Side-chain swaps in a minibinder against an ASCH domain-containing protein

The surface covered on this ASCH domain-containing protein consisted of an exposed loop, a neighbouring patch rich in aromatic residues, and a helix bearing a glutamate. The binder had 63 residues and met it with three helices. Every structure here, and every gain, loss or tie, was a computational estimate rather than a measurement.

Target: MTSETETPECCPPFDPAPWDGKLFEWKNKKFIKDSVTTQNYMPLNFGEVVMRMNEKVARAGAEIPDWLGLSDHTSESNMDIYLAVDREVDGAENLTLSGKFLSKVYEGAFEKTGEWCADFEGYAKGRGLEIKKWYMWYTTCPTCAEKYGKNYVVILAEVQ

Starting binder: MEYLKKLSLKEKRDILKEVYRIYKEAGYSKEEIADVLSELQDAMGISKKERKPLNYYIVMSFQ

The two are predicted to dock like this:
């Protein structure tokens, strides 16, 4: 018999307040990068990639600040993942991100993403900011979203 | 199929999710399922921007 609590906390609860409508200036913020194989934008090996990233982080004794994980859908066949880290992680592709980053939190069903992208574009424009690069932060998996009663997606973009 | 394009966003999502479930339980490969969903999403008029997080949602619903 399968219990609804079998995998209860696949993601930590997300607090939207520090991320909603914020402009950050990052200076060498540390990340590790890996890539998910996709087909027609459907992830084929997401779990495997995240597992190997988490294993490297754990082996290095590193932390993942805010559980921040950025997704960049680079093509129909690839999605890059950037996982924030507090130190260099041996065996991983280490990099830093610097610049101004605009974030806005969206709550609701995933099918509304087109509305969210359009809203974010208007939001950036209204602030006089030009979007250089988009990232999606999927804070809540569908199982956890049902359990928490809320689903949050953060659009986070490098701006100028 | 023009009537598929007229479905609500929720109806499109629910159909896609159910098709994924059925094919997954029938033992089709992830690549085969991706092809089936892509064809259906084309018929539904789902754009590339909409498809990206939608496919993430669908896959993660069955992890």
């Amino acid at each position: 018999m399968t219990s609804e609590t079998e995998t209860p906390e696949c993601c930590p609860p997300f607090d939207p307040a520090p991320w909603d409508g914020k402009l950050f200036e990052w200076k060498n913020k540390k990340f590790i990068k890996d890539s998910v194989t996709t087909q027609n934008y459907m992830p084929l090996n997401f779990g495997e990639v995240v597992m190997r990233m988490n294993e490297k982080v754990a082996r290095a004794g590193a932390e993942i600040p805010d559980w921040l994980g950025l997704s960049d859908h680079t093509s129909e066949s690839n999605m890059d993942i950037y996982l924030a880290v507090d130190r260099e992680v041996d065996g991983a592709e280490n990099l830093t991100l610097s610049g101004k980053f605009l974030s806005k939190v969206y709550e609701g069903a995933f099918e509304k993403t087109g509305e969210w992208c359009a809203d974010f574009e208007g939001y950036a424009k209204g602030r006089g900011l030009e979007i250089k690069k988009w990232y999606m932060w999927y804070t809540t998996c569908p199982t956890c979203a049902e359990k928490y009663g809320k689903n949050y997606v953060v659009i986070l973009a490098e701006v100028q | 199929m023009e009537y598929l394009k007229k479905l609500s966003l929720k109806e499109k999502r629910d159909i896609l999710k159910e098709v994924y479930r059925i094919y997954k339980e029938a033992g089709y490969s992830k690549e085969e399922i991706a092809d089936v969903l892509s064809e259906l999403q084309d018929a539904m008029g789902i754009s590339k921007k909409e498809r990206k997080p939608l496919n993430y949602y669908i896959v993660m619903s069955f992890q």

The binder's second helix lay along the target loop from Gln39 to Leu44, its third reached target Phe46, Phe110 and Tyr138, and its first met target Glu111. Each trial made one swap in the working design, meaning the best design up to that point.

S61V in the binder was expected to lower affinity sharply. Binder Ser61 had only grazed target Pro142, and the valine version could not be placed reliably on the target. A branched side chain may have fitted this helix end poorly, but so faint a contact explained little.

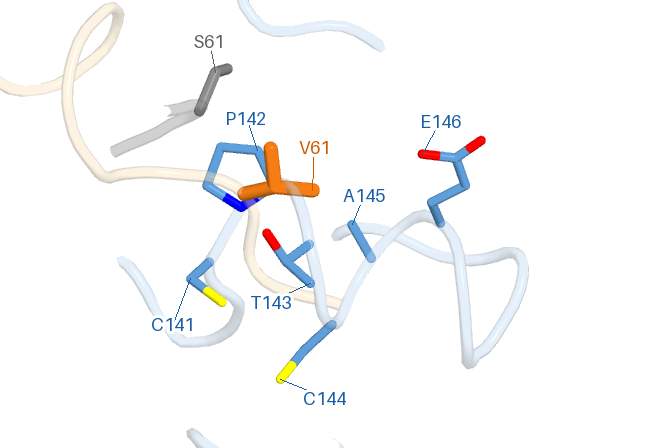
S61V overlaid on the earlier design's pose near target Pro142, with the old side chain gray, the new one orange and target residues blue. Dashes in these pictures mark polar contacts in a single prediction; the text follows the consensus of the predictions, so the two can differ.

Y56F seemed, in the prediction, to hurt binding badly. Binder Tyr56 had rested against target Phe46 and Tyr138, and with phenylalanine no dependable binding arrangement emerged. Only the hydroxyl was removed, which suggested that it mattered, although no hydrogen bond had been identified for it.

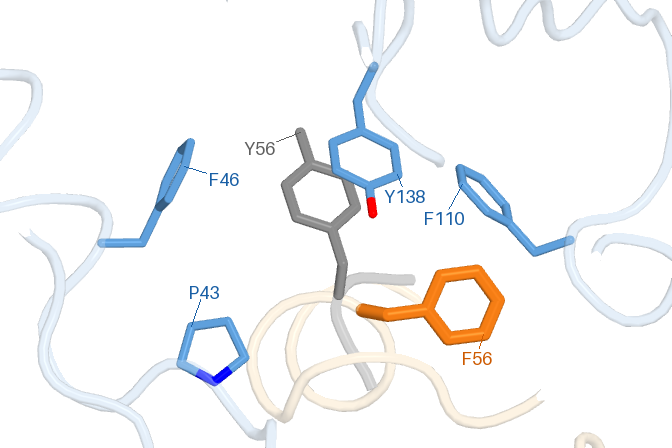
Y56F overlaid on the earlier design's pose, with target Phe46, Phe110 and Tyr138.

The R51F mutant was predicted to bind less avidly than the working design. Binder Arg51 had brushed target Asn40 and Tyr41, whereas phenylalanine brushed only Asn40. The ring apparently gave up a flexible, polar side chain without finding useful packing in return.

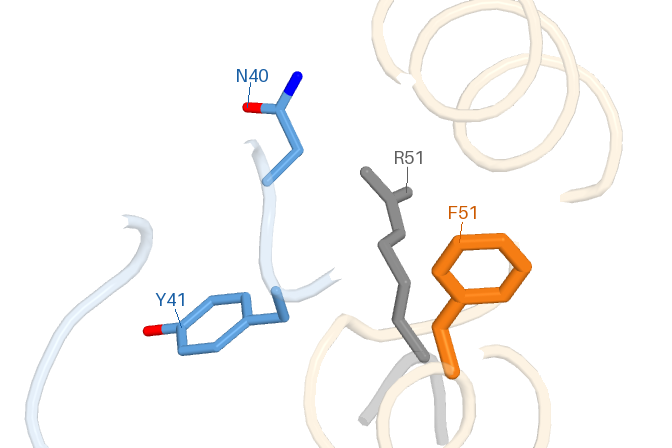
R51F beside target Asn40 and Tyr41.

The E50D variant was a keeper, with better computed binding. Both acids made only glancing contact with target Gly114, and the salt bridge from binder Lys49 to target Glu121 disappeared, so the contacts did not account for the gain. Asp50 joined the working design.

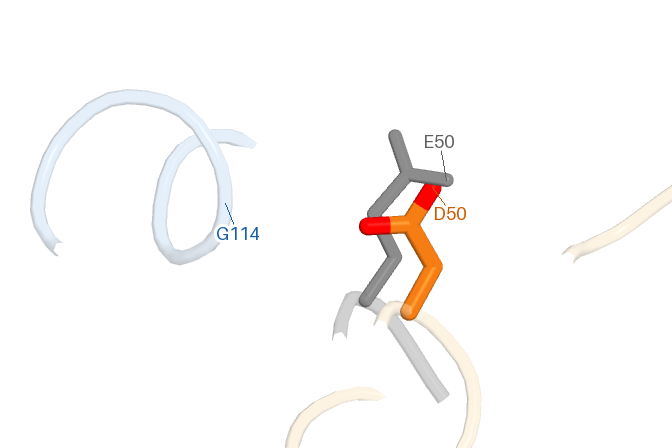
E50D beside target Gly114.

Given D50P, the binder was predicted to bind far worse. Binder Asp50 had hardly met target Gly114, yet the proline version had no trustworthy placement. Proline removed the charge and restricted the backbone, either of which might have unsettled the third helix.

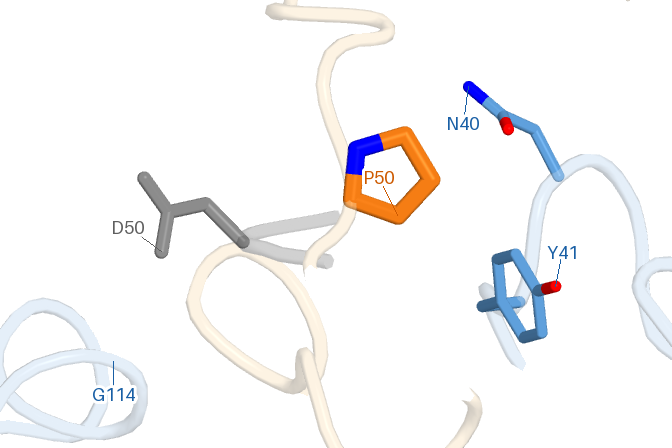
D50P with target Asn40, Tyr41 and Gly114.

For P53Y, modelled binding was stronger than that of the working design. Binder Pro53 had touched only target Thr113, while tyrosine also reached His73, Cys117 and Met136. Binder Lys10 gained contact with target Glu111, though binder Arg51 lost a hydrogen bond to target Asn40. The broad ring probably filled space that proline had left open, and Tyr53 was carried forward.

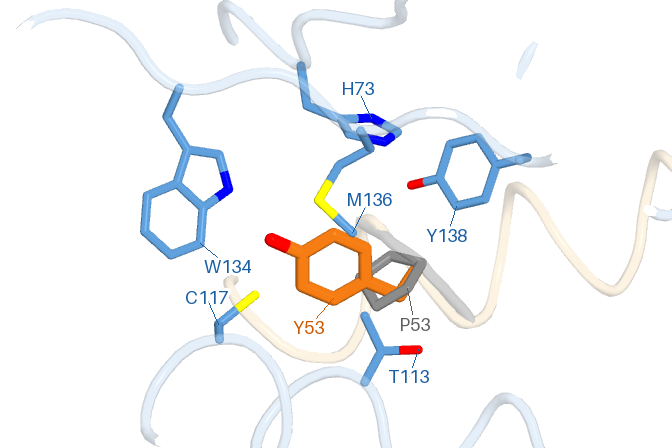
P53Y among target His73, Thr113, Cys117 and Met136.

K52F was expected to raise affinity. Binder Phe52 lay against target Tyr41 and His73, just as lysine had, and a nonpolar side chain plausibly suited those rings better. Binder Arg51 regained its bond to target Asn40, while binder Tyr53 traded target His73 and Cys117 for Glu111. Binder Lys30 lost its hydrogen bond to the backbone of target Leu44. Phe52 was kept.

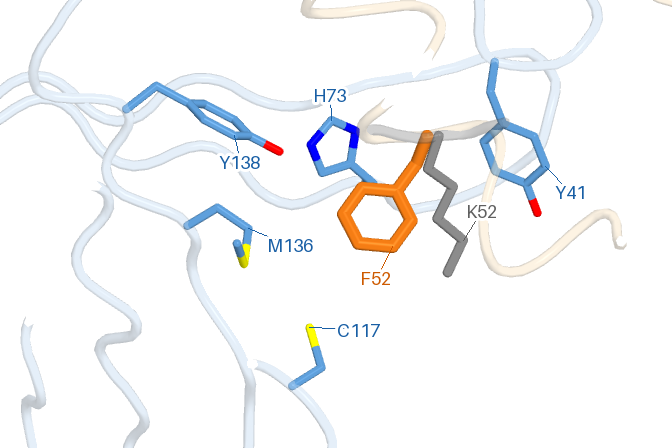
K52F with target Tyr41 and His73.

L37F looked binding-neutral in the prediction. Binder Leu37 had skimmed target Asn40 and Met42. Phenylalanine settled against Met42, as did binder Ile33, but the extra packing brought no clear benefit, and leucine stayed.

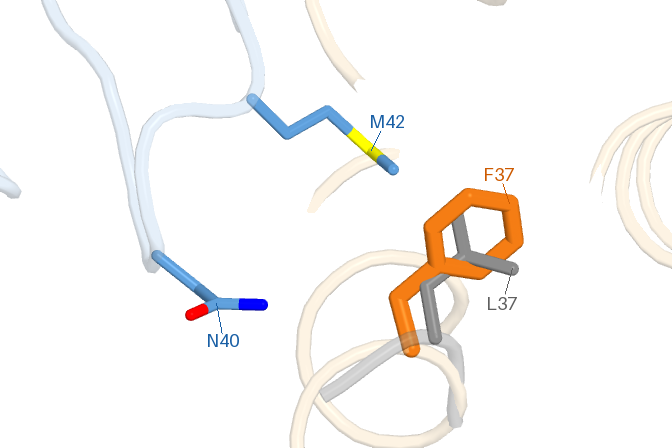
L37F beside target Asn40 and Met42.

The A34V mutant was computed to bind less avidly than the working design. Valine kept binder Ala34's contacts with target Gln39 and Met42, but binder Glu31 and Asp35 both lost their hydrogen bonds to Gln39. New bonds to target Asn40 and Leu44 evidently did not compensate. The added bulk may have shifted the helix along the loop.

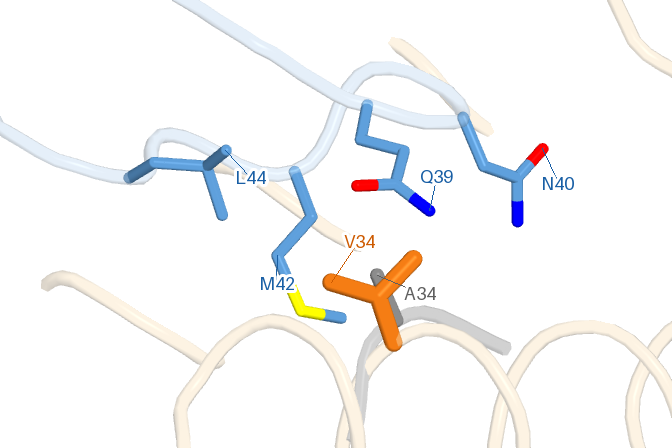
A34V with target Gln39, Asn40, Met42 and Leu44.

The N55F variant was one to drop, with much weaker predicted binding. Binder Asn55 had hydrogen-bonded to the backbone of target Asn40 and touched Met42. Phenylalanine lay against Asn40, Tyr41 and Met42 but could not make that bond, and binder Gln41 and Arg51 lost theirs to Asn40 too. Greasy contact seemed a poor substitute for this polar network.

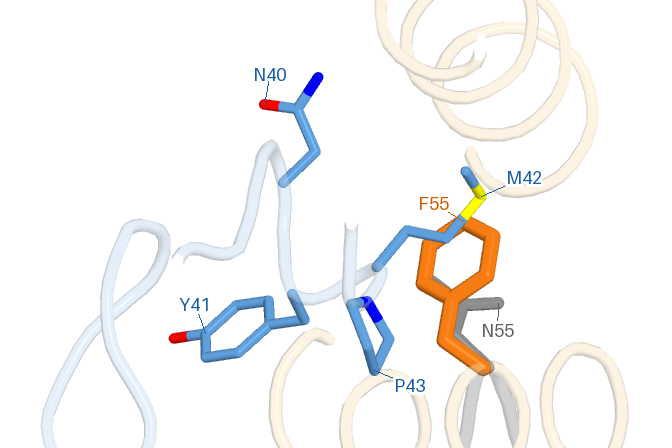
N55F against target Asn40, Tyr41 and Met42.

With E31Y, the binder was predicted to bind worse. Like glutamate, tyrosine touched target Gln39 and Leu44, and its backbone still bonded to Gln39. Elsewhere, binder Gln41 and Arg51 lost their bonds to target Asn40, and binder Lys48 lost its salt bridge to target Glu76. The large ring may have nudged the binder, at a cost that a few new contacts did not cover.

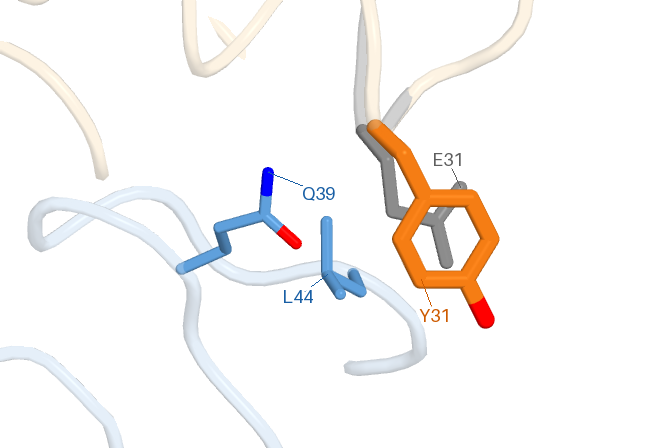
E31Y beside target Gln39 and Leu44.

For E31Q, computed binding was on par with the working design. Binder Gln31 kept the backbone hydrogen bond to target Gln39 and the contact with Leu44, though it no longer leaned on Gln39. The charge therefore seemed dispensable when size and polarity were preserved. Glu31 remained.

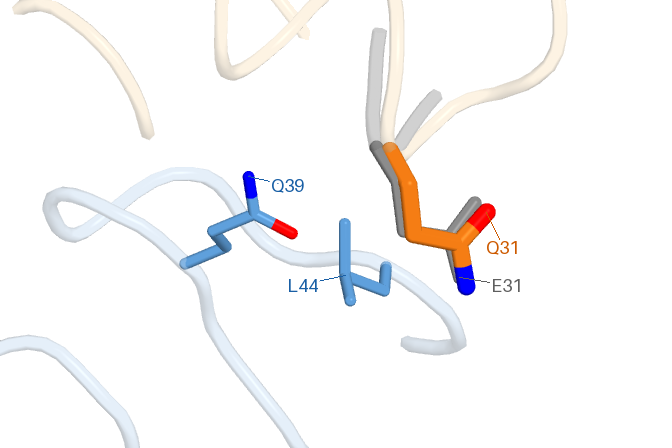
E31Q beside target Gln39 and Leu44.

L37W was expected to lower affinity severely. Tryptophan met target Met42, and so did binder Ile33, the same pattern as with the tolerated phenylalanine. The contacts did not explain the difference, though the larger indole may have exceeded the available room.

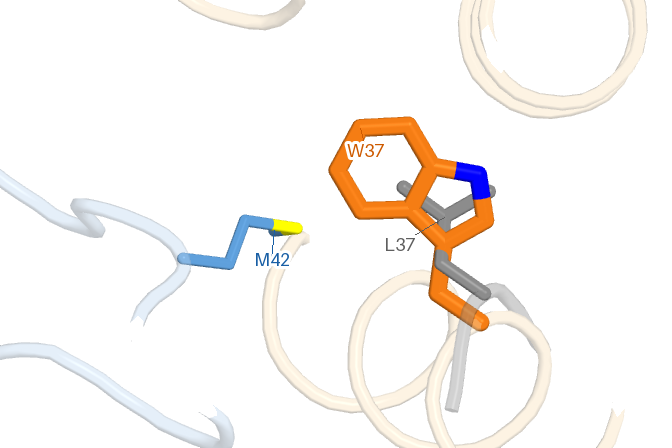
L37W beside target Met42.

Y53R seemed, by computation, to hurt binding greatly. Binder Tyr53 had by then been lying across target Glu111, Thr113 and Gly114. Arginine touched Phe110 and Thr113 and hydrogen-bonded to the latter, but one bond apparently could not replace a flat ring against this helix.

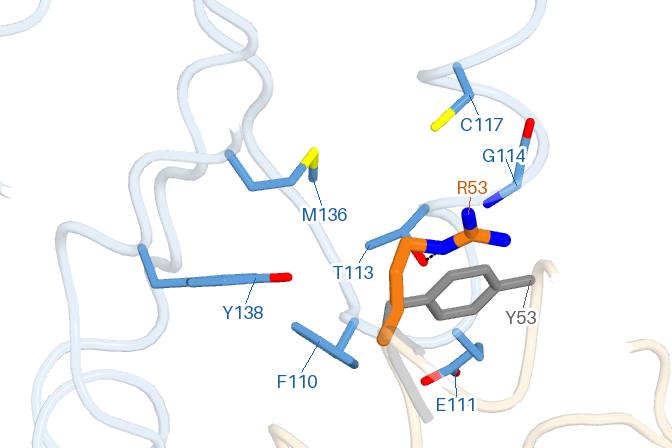
Y53R with target Phe110, Glu111, Thr113 and Gly114.

The D50S mutant was predicted to bind much less avidly than the working design. Serine lacked even binder Asp50's faint contact with target Gly114. Binder Gln41 and Arg51 lost their bonds to target Asn40, and binder Lys48 its bridge to target Glu76, although other contacts formed. Alongside the glutamate and proline results, this hinted that a short acid helped indirectly, perhaps by setting the local shape.

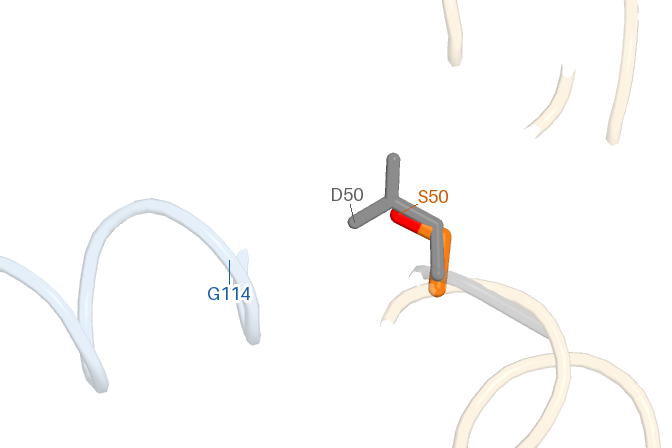
D50S beside target Gly114.

The Y53M variant was a drop, with far weaker modelled binding. Methionine kept target Thr113 and reached Phe110, Trp116, Met136 and Tyr138, but left Glu111 and Gly114. Binder Tyr56 also lost contact with target Met79. As with arginine, a flexible chain seemed unable to stand in for the ring, even when it touched more residues.

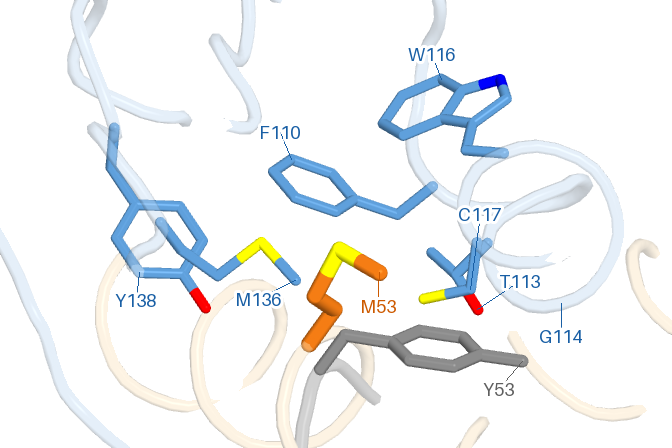
Y53M among target Phe110, Thr113, Trp116, Met136 and Tyr138.

Given F52I, the binder was predicted to bind about the same. Isoleucine kept the contacts with target Tyr41 and His73, while hydrogen bonds to target Asn40 moved from binder Gln41 and Arg51 to Asp35. Position 52 thus appeared to need nonpolar bulk more than aromaticity. Phe52 stayed.

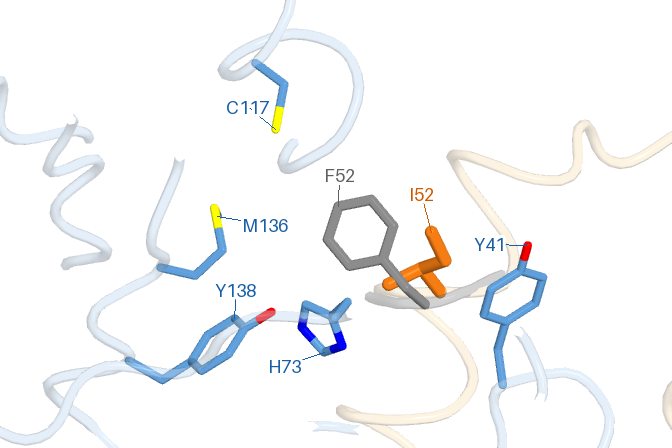
F52I with target Tyr41 and His73.

The best design overall carried E50D, P53Y and K52F. It was predicted to bind far better than the start, with a confidently modelled interface.

Final binder: MEYLKKLSLKEKRDILKEVYRIYKEAGYSKEEIADVLSELQDAMGISKKDRFYLNYYIVMSFQ

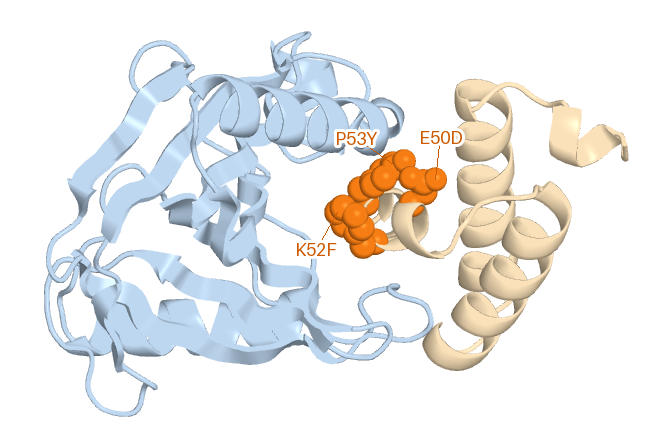
The final complex, with the target pale blue, the binder pale orange and the side chains changed from the start as orange spheres.

For this target, the predictions favored an interface built around the binder's third helix. That meant a hydrophobic residue at 52 against target Tyr41 and His73, tyrosine at 53 along target Glu111 to Gly114, asparagine at 55 bonded to the backbone of target Asn40, and tyrosine at 56 against target Phe46 and Tyr138. Binder Asp50, Arg51 and Ser61 were preferred over their replacements, the first and last for reasons the contacts left unclear.

Along the target loop, the predictions favored a small alanine at binder position 34, glutamate or glutamine at 31, and leucine or phenylalanine at 37. Binder Tyr57 and Met60 near target Pro142, and the salt bridges from binder Arg13 and Lys48 to target Glu111 and Glu76, also contributed contacts but were never varied. The changes to avoid were added bulk at binder positions 31 and 34, tryptophan at 37, proline or serine at 50, phenylalanine at 51 or 55, flexible chains at 53, loss of the hydroxyl at 56, and valine at 61.